# Designing a minibinder against a Thermincola methyltransferase

The target was methyltransferase type 12 from Thermincola, possibly a single domain of it.

Target sequence: MQEKQSKYTGKIREMPQVANNIIKVAPLMAKMGCSRILDFGAGTFRNTRYLQRLGYSVIAVEKTPVIEKFARFKPGENQIISVISPAVIETWPGAFDAVVCTFVMNLLDDATNSRLVSIFQDILKRDGLVFVEVKEMRTARTSNGMTLTALDRLFLNRGFFRLADFRGRYSIGALYRRI

Starting minibinder: MVWDKIEKISEEQRSKDDPDDPEVLKKTIKKLEDILKNYKFSEEDRKFVKNMIALLKYKLELSQ

Backbone model:
């Protein structure tokens, strides 16, 4: 989704209400005592900025071209975005209370997603949270879509328990707890 | 294909007015238990279905 965001349709770009599910998740994270958040595949840093404004300590993970395009070029931006490469987080066991990973896993193959979930398991504290949101698979022909069952297949065998699921207009979200 | 059956069962539960209603949960658990009984799985996929059932049973216990 991030490489397909806003740039190709500048006239009529109605972003799906993906931020709506993060709005539901953010209070749950606060209620559960989360403060140190990883925003994996932050894209335009929309979720990063939103969570920072709510008082969370957020570290974003992205590739250099995305960082150069979106992190430092917004006029009037007063928030400092801490961004690291994907390889760095593997050295930080137990460093985070929660991970947010939206519209990333539906773009990756199963082997990559399995490694990613293992990384999330390692970098989260015990009882830490993962919020995942993905493009919904509506038919067998849906390009880069996933189902809730496919997400559960990635997480449930790797030491996670699903606390909640969410419906977006074109997306599925799920909140997992590290056991 | 058994995967399609599991996805259909999950989608049916999720499409209910109240997916966490005890009768919905009981029905869904039964369907998944029947899948476990009647089909062969890799060890990983068997563990996955068992974990789905455990999740639903936990929700049922909380609702009662």
């Amino acid at each position: 989704m991030q490489e397909k965001q806003s740039k190709y349709t500048g006239k009529i770009r109605e972003m799906p209400q993906v931020a709506n599910n993060i709005i539901k998740v953010a209070p749950l994270m606060a209620k559960m005592g989360c403060s140190r958040i990883l925003d994996f595949g932050a894209g335009t840093f929309r979720n990063t900025r939103y969570l920072q404004r709510l008082g969370y300590s957020v570290i974003a993970v992205e590739k250099t071209p995305v960082i150069e395009k979106f992190a430092r070029f917004k006029p009037g931006e007063n928030q400092i975005i801490s961004v690291i490469s994907p390889a760095v987080i593997e050295t930080w066991p137990g460093a985070f209370d929660a991970v947010v990973c939206t519209f990333v896993m539906n773009l990756l193959d199963d082997a990559t997603n399995s490694r990613l979930v293992s990384i999330f398991q390692d970098i989260l504290k015990r009882d830490g949270l993962v919020f995942v949101e993905v493009k919904e698979m509506r038919t067998a022909r849906t390009s880069n879509g996933m189902t809730l069952t496919a997400l559960d297949r990635l997480f449930l065998n790797r030491g996670f328990f699903r606390l909640a699921d969410f419906r977006g207009r074109y997306s599925i979200g799920a909140l997992y707890r590290r056991i | 294909m058994v995967w399609d059956k599991i996805e259909k069962i999950s989608e049916e539960q999720r499409s209910k007015d109240d997916p966490d209603d005890p009768e919905v949960l009981k029905k869904t658990i039964k369907k998944l238990e029947d899948i476990l009984k009647n089909y062969k799985f890799s060890e990983e996929d068997r563990k996955f279905v068992k974990n789905m059932i455990a999740l639903l049973k936990y929700k049922l216990e909380l609702s009662q």

All structures were computed models, and all binding outcomes were predictions drawn from them, not measurements.

## The target's threonines and the binder's third helix

The first candidate was Glu7Arg/Tyr58Lys. Glu7, in the binder's first helix, hydrogen-bonded to target Thr147 and lay against both it and Thr149, while Tyr58, in the third helix, rested on target Phe161. Of the two designs, the starting one was by far the better predicted binder, and it remained the working design. The candidate could not be placed reliably on the target. A reversed charge or a lost aromatic contact might each have been responsible.

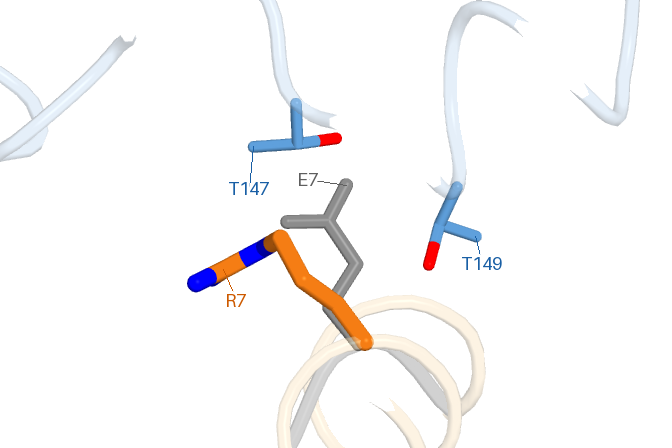
Glu7Arg overlaid on the earlier pose near target Thr147 and Thr149, with the old side chain gray, the new one orange and target residues blue. These views use one predicted model apiece and draw its polar contacts as dashes; the discussion ignores those that don't recur across predictions.

Glu7His/Met52Ala altered the same threonine contact and shortened a third-helix methionine that only grazed target Leu156. With these replacements, affinity was expected to stay about level, and the working design was kept. His7 lay against Thr147 without a hydrogen bond, Ala52 still grazed Leu156, and binder Ser10 lost its bond to Thr149. These hydrogen bonds therefore seemed dispensable.

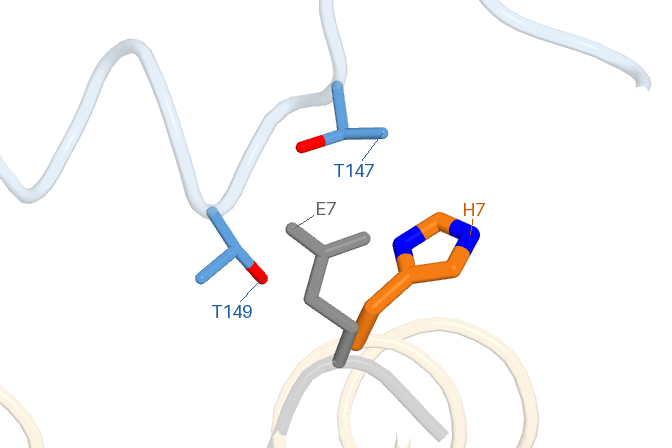
Glu7His beside target Thr147 and Thr149.

Glu7Lys/Phe48Tyr paired another replacement opposite the threonines with one in the third helix, where Phe48 nestled among target Thr149, Asp152, Arg153 and Leu156 and made a backbone hydrogen bond with Asn157. With both introduced, predicted affinity fell sharply, and no dependable complex emerged. The added hydroxyl may have fitted poorly in such close surroundings, although the lysine was equally suspect.

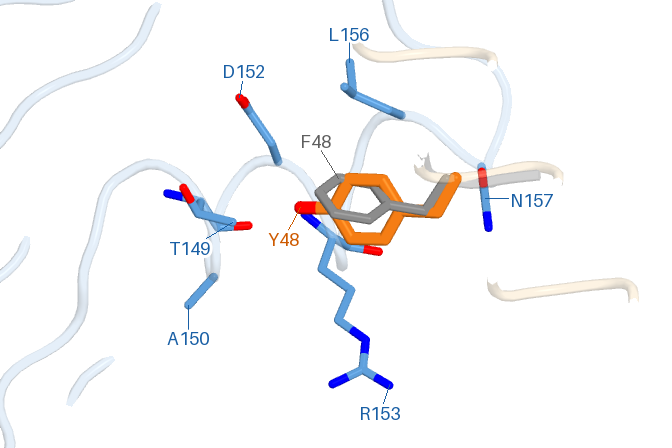
Phe48Tyr overlaid on the earlier pose among target Thr149, Asp152, Arg153, Leu156 and Asn157.

Glu44Lys/Leu55Lys lay wholly in the third helix. Glu44 formed a salt bridge with target Arg158 and a backbone hydrogen bond with Asn157, and Leu55 leaned on target Phe161 and Arg162. Set against the working design, the candidate was far inferior in predicted binding. Its position was unresolved, but both lysines would have brought positive charge toward target arginines, a plausible source of repulsion.

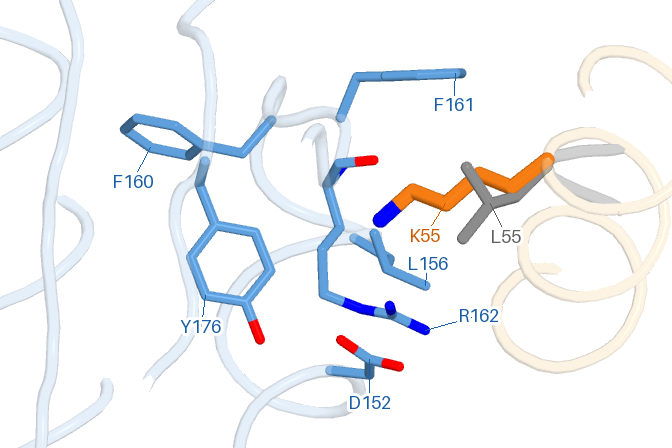
Leu55Lys overlaid on the earlier pose near target Leu156, Phe161 and Arg162.

Glu7Gln/Phe48His neutralized the glutamate beside the target threonines and exchanged the ring against target Leu156 and Arg153 for a smaller, more polar one. The candidate's affinity appeared much lower in the prediction, which settled on no convincing arrangement. Position 48 may have needed a fully nonpolar ring, though both of its replacements came with a change at position 7.

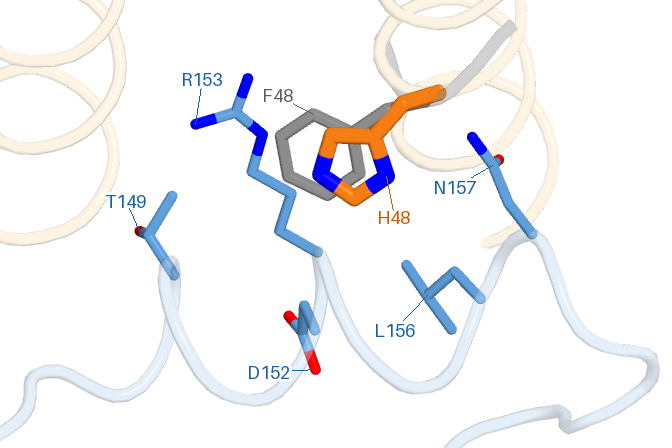
Phe48His overlaid on the earlier pose near target Asp152, Arg153 and Leu156.

## Along the target's strands

In Arg14Tyr/Leu55Val, the leucine against target Phe161 and Arg162 was changed along with an arginine in the first helix. Arg14 formed a salt bridge with target Glu136, touched Leu148 and shared a backbone hydrogen bond with Arg167, whose positive charge lay close to its own. Of the two designs, the candidate was much the better predicted binder, and it became the working design. Tyr14 lay against target Leu148, Asp165 and Arg167 and hydrogen-bonded to Asp165. Val55 kept the leucine's partners, and binder Tyr58 gained contact with target Leu163. A neutral ring probably suited Arg167 better than a second cation did, but the valine's contribution could not be separated.

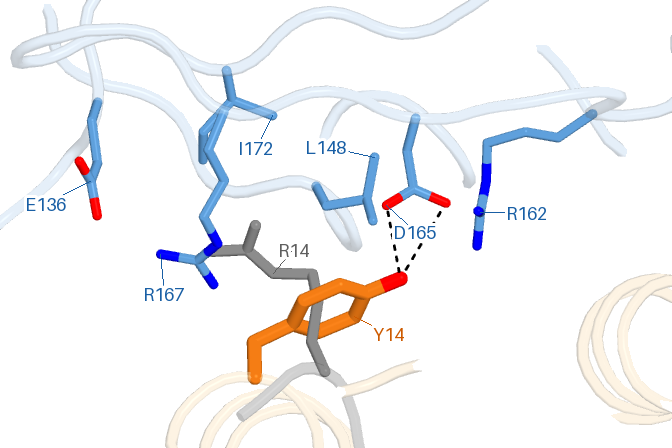
Arg14Tyr among target Glu136, Leu148, Asp165 and Arg167.

Lys47Arg/Val55Leu/Tyr58Pro changed three third-helix residues, which touched target Asn157, Phe161 and Arg162, and Phe161 and Leu163, respectively. With these replacements, affinity was expected to decrease greatly. Arg47 still met Asn157 and Leu55 additionally reached Leu156, but Pro58 made no lasting contact. Proline was the likeliest cause, since it removed the ring and tends to disrupt helices.

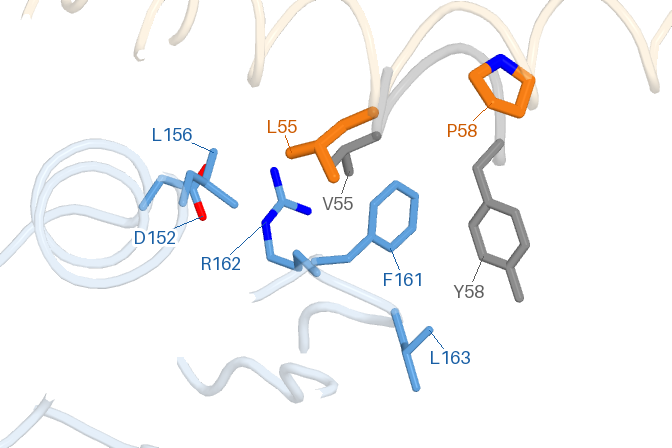
Val55Leu and Tyr58Pro near target Leu156, Phe161, Arg162 and Leu163.

Trp3Phe/Glu7Gln concerned the first helix, where Trp3 rested on target Arg153 and Glu7 bonded to Thr147. With the pair introduced, computed affinity dropped steeply, and the binder's placement became uncertain. A smaller ring may have covered the arginine less well, but Glu7Gln had also appeared in an earlier unfavorable candidate.

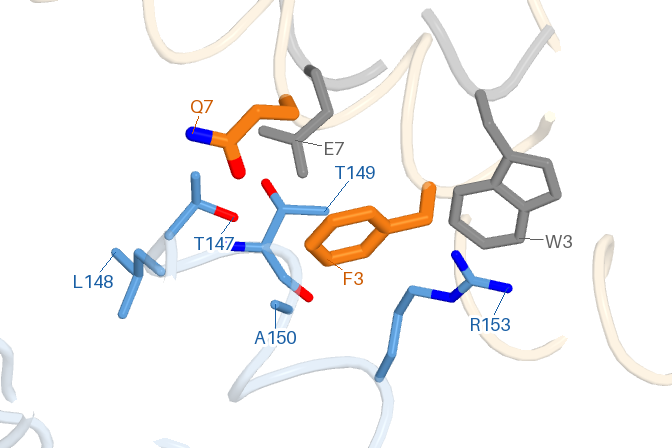
Trp3Phe and Glu7Gln overlaid on the earlier pose near target Thr147, Thr149 and Arg153.

Glu7Thr/Val55Ile shortened the side chain facing the target threonines and enlarged the one against target Phe161 and Arg162. Compared with the working design, its predicted binding was far inferior, with no trustworthy complex to inspect. Bulk at position 55 was a weak explanation, because leucine had fitted there, so the threonine, which favors helices less than glutamate does, may have contributed.

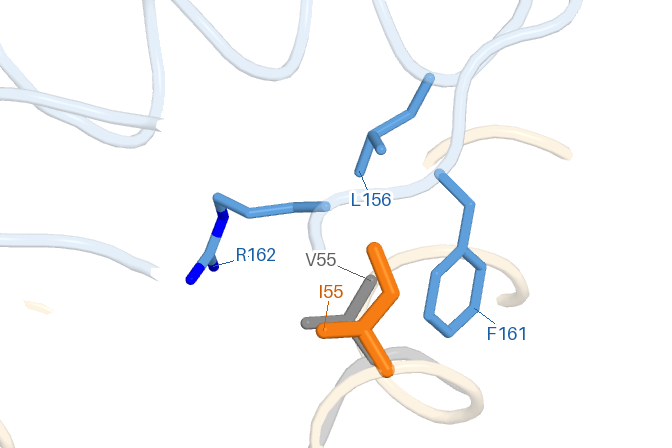
Val55Ile overlaid on the earlier pose near target Leu156, Phe161 and Arg162.

## Around target Leu156 and Asn157

Asp18Asn/Lys47Gln neutralized a binder loop residue with no stable target contact and the lysine lying against target Asn157. The candidate's predicted affinity was higher, and it became the working design. Asn18 stayed clear of the target and Gln47 still touched Asn157, so the contacts did not explain the gain. Removing a positive charge near an arginine-rich surface may have helped.

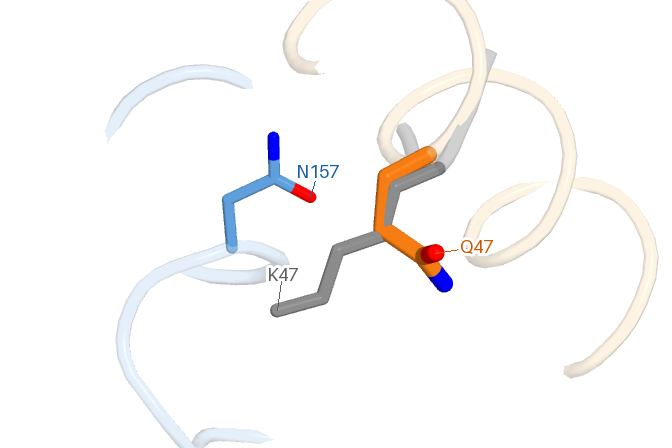
Lys47Gln beside target Asn157.

Met52Tyr/Leu62Phe put rings at two third-helix positions, of which Met52 brushed target Thr149 and Leu156 and Leu62 had no persistent partner. Neither design was clearly the better predicted binder, and the working design stood. Tyr52 also skimmed target Asp152 and Arg162, while Phe62 stayed unengaged. Binder Tyr14 no longer rested on Asp165, nor Phe48 on Thr149. The extra bulk seemed to be tolerated without adding firm contact.

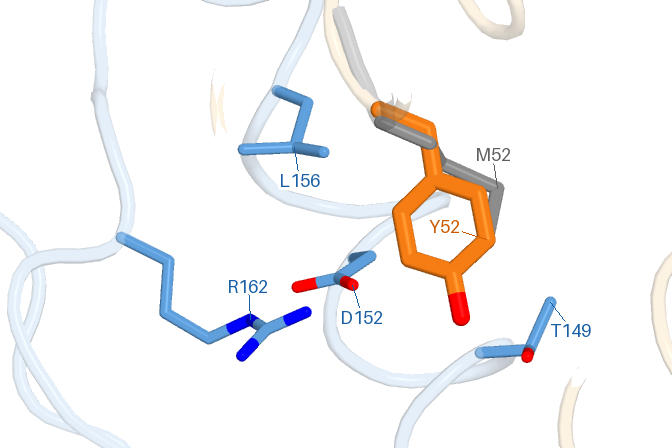
Met52Tyr near target Thr149, Asp152, Leu156 and Arg162.

Trp3Glu/Gln47Thr/Met52Tyr combined that same change opposite target Leu156 with replacements of the residues against target Arg153 and Asn157. Affinity was expected to decrease markedly, and the model gave no reliable binding arrangement. Since Tyr52 had just been tolerated, suspicion fell on the other two. Glutamate could in principle pair with Arg153, but would not reproduce tryptophan's broad surface.

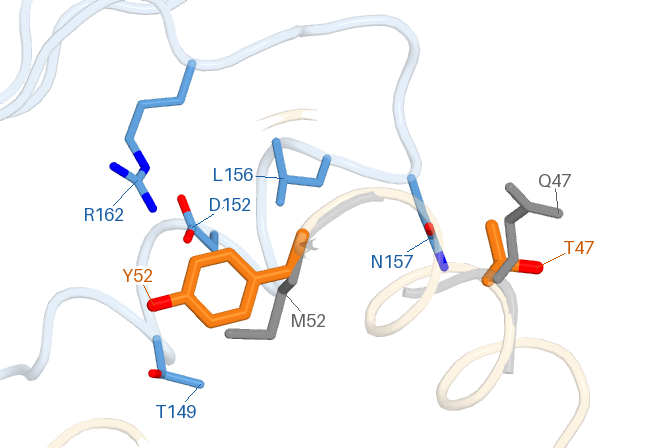
Met52Tyr and Gln47Thr overlaid on the earlier pose near target Asp152, Leu156 and Asn157.

Tyr14Glu/Asn51Met replaced the ring against target Leu148, Asp165 and Arg167, and a third-helix asparagine that touched target Leu156 and hydrogen-bonded to its backbone and to Asn157. With these introduced, predicted affinity fell a long way. The binder was modelled in a different pose, with Glu14 forming a salt bridge to target Arg46 and touching Phe103, and Met51 against target Phe45 and Phe73. At the original site, glutamate would presumably have repelled Asp165, and methionine could not have supplied the asparagine's hydrogen bonds.

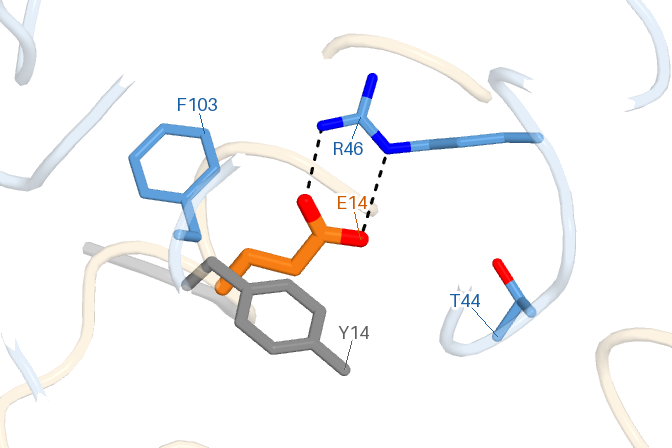
Tyr14Glu near target Thr44, Arg46 and Phe103, with the earlier binder overlaid on the new pose.

Trp3Glu/Tyr58Asp substituted acids for the rings resting on target Arg153 and on target Phe161 and Leu163. Set against the working design, it was far inferior in computed binding and found no well-defined position. Both ends of the interface had lost aromatic surface, and aspartate was probably a poor partner for two hydrophobic residues.

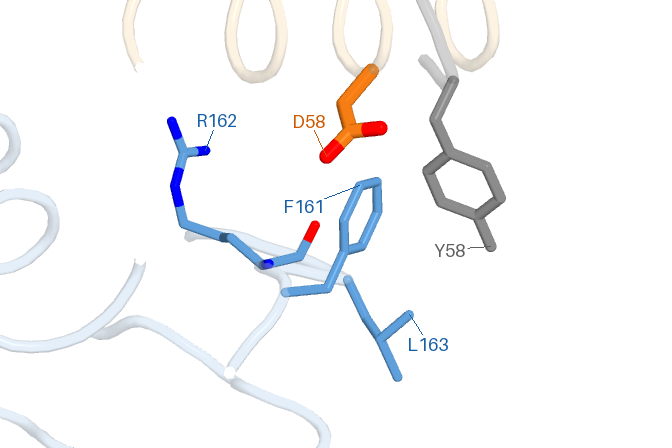
Tyr58Asp overlaid on the earlier pose near target Phe161, Arg162 and Leu163.

Gln47Lys/Asn51Ser restored the original lysine beside target Asn157 and shortened the residue bonded to Leu156 and Asn157. Affinity appeared much lower in the prediction, and the complex was poorly determined. Lysine had been compatible with this site before, which suggested that serine was too short to make Asn51's hydrogen bonds.

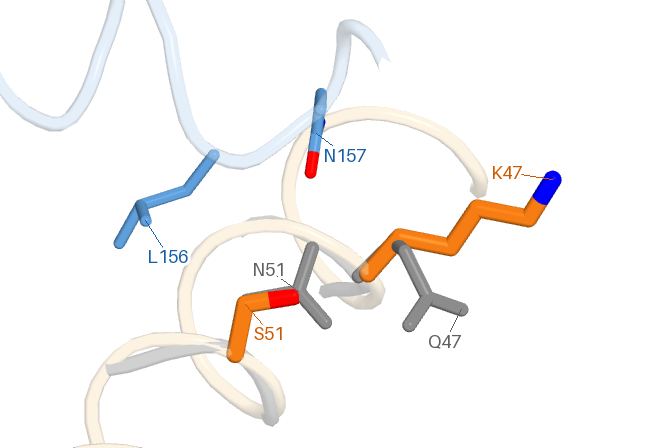
Asn51Ser and Gln47Lys overlaid on the earlier pose near target Leu156 and Asn157.

## The margins of the interface

Ile6Pro/Glu7Asp/Ala54His changed the glutamate bonded to target Thr147 and two residues in glancing contact, Ile6 with target Thr149 and Ala54 with Phe161. Of the two, the working design was by far the better predicted binder. The candidate had no credible placement. Proline next to aspartate may have destabilized the first helix, though crowding by the histidine was also possible.

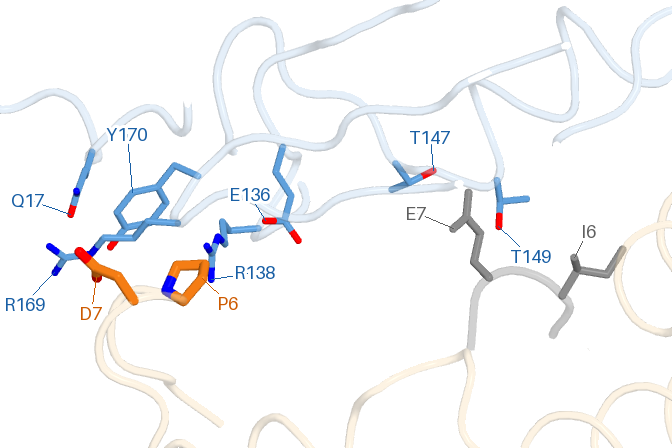
Glu7Asp and Ile6Pro overlaid on the earlier pose near target Thr147 and Thr149.

Trp3Lys/Tyr58Leu/Leu62Phe replaced the rings against target Arg153 and against Phe161 and Leu163, along with the unengaged leucine. With these replacements, affinity was expected to decrease substantially. Lys3 only grazed Arg153, Leu58 kept Phe161 but lost Leu163, and Phe62 found no partner. Binder Glu7 left Thr147 for a salt bridge with Arg153, and Tyr14 hydrogen-bonded to Arg162 instead of Asp165. The new polar contacts apparently did not compensate for the missing rings.

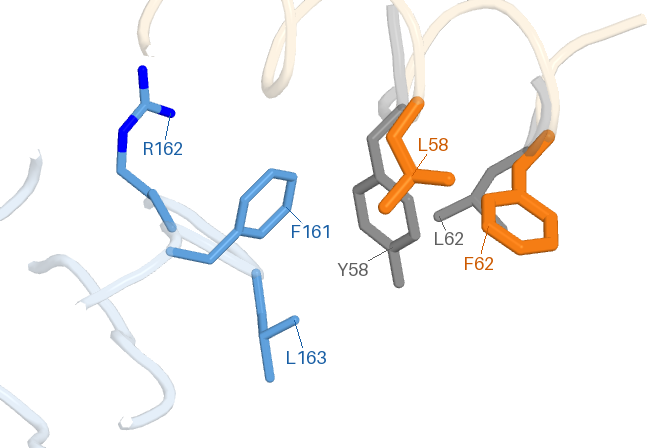
Tyr58Leu and Leu62Phe with target Phe161, Arg162 and Leu163.

Ser10Leu/Phe41Met/Leu62Met altered a first-helix serine that by then only skimmed target Thr149, together with a loop residue and a third-helix residue that lacked steady target contacts. With them introduced, predicted affinity rose, and the candidate became the working design. Leu10 still only skimmed Thr149, and neither new methionine engaged the target. However, binder Met52 now settled against target Asp152 and Leu156, while Glu7 left both threonines. The benefit was probably indirect, perhaps a shift in how the helices sat, and could not be assigned to one replacement.

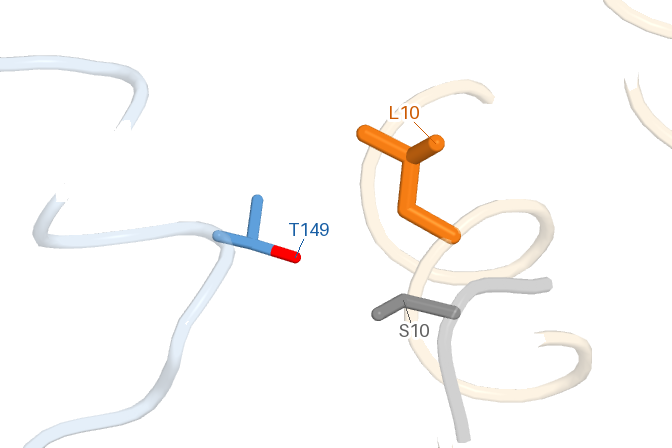
Ser10Leu beside target Thr149.

## What the target wants from a binder

That last candidate was the best overall and was predicted to bind far better than the starting design, in a confidently modelled complex. It carried Ser10Leu/Arg14Tyr/Asp18Asn/Phe41Met/Lys47Gln/Leu55Val/Leu62Met.

Final sequence: MVWDKIEKILEEQYSKDNPDDPEVLKKTIKKLEDILKNYKMSEEDRQFVKNMIAVLKYKLEMSQ

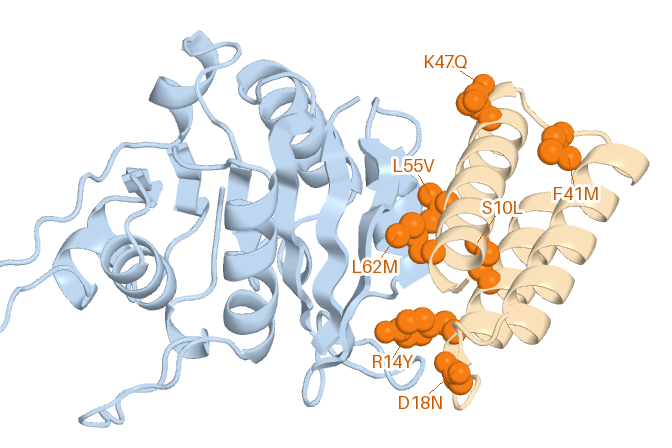
The final complex, with the target pale blue, the binder pale orange and side chains that differ from the start as orange spheres.

No replacement was tested alone, so the preferences at individual positions remained inferences. The predictions favored aromatic side chains at four binder positions: Trp3 against target Thr149 and Arg153, Tyr14 against Leu148, Arg167 and Ile172, Phe48 against Asp152, Arg153 and Leu156, and Tyr58 against Phe161 and Leu163. Tyr14's hydrogen bond to Asp165 was absent from the final model, suggesting that its ring mattered more.

In the third helix, the predictions favored Asn51 for its hydrogen bonds to the target's Leu156 backbone and Asn157, neutral Gln47 beside Asn157, and compact, nonpolar Val55 against Leu156, Phe161 and Arg162. Binder Met52 added packing, although its position had seemed tolerant of both smaller and larger residues. Polar contacts completed the edges, with binder Glu44 making a backbone hydrogen bond to target Asn157, Glu11 bonding to Thr149, and Lys59 pairing with Asp165 despite the nearby Arg162. Glu7's threonine contacts proved dispensable in the models, yet histidine was its only replacement in a candidate that held level.

The predictions disfavored combinations that shrank or charged the four rings, replaced Asn51, put proline into a helix, or added positive charge opposite the target's arginines.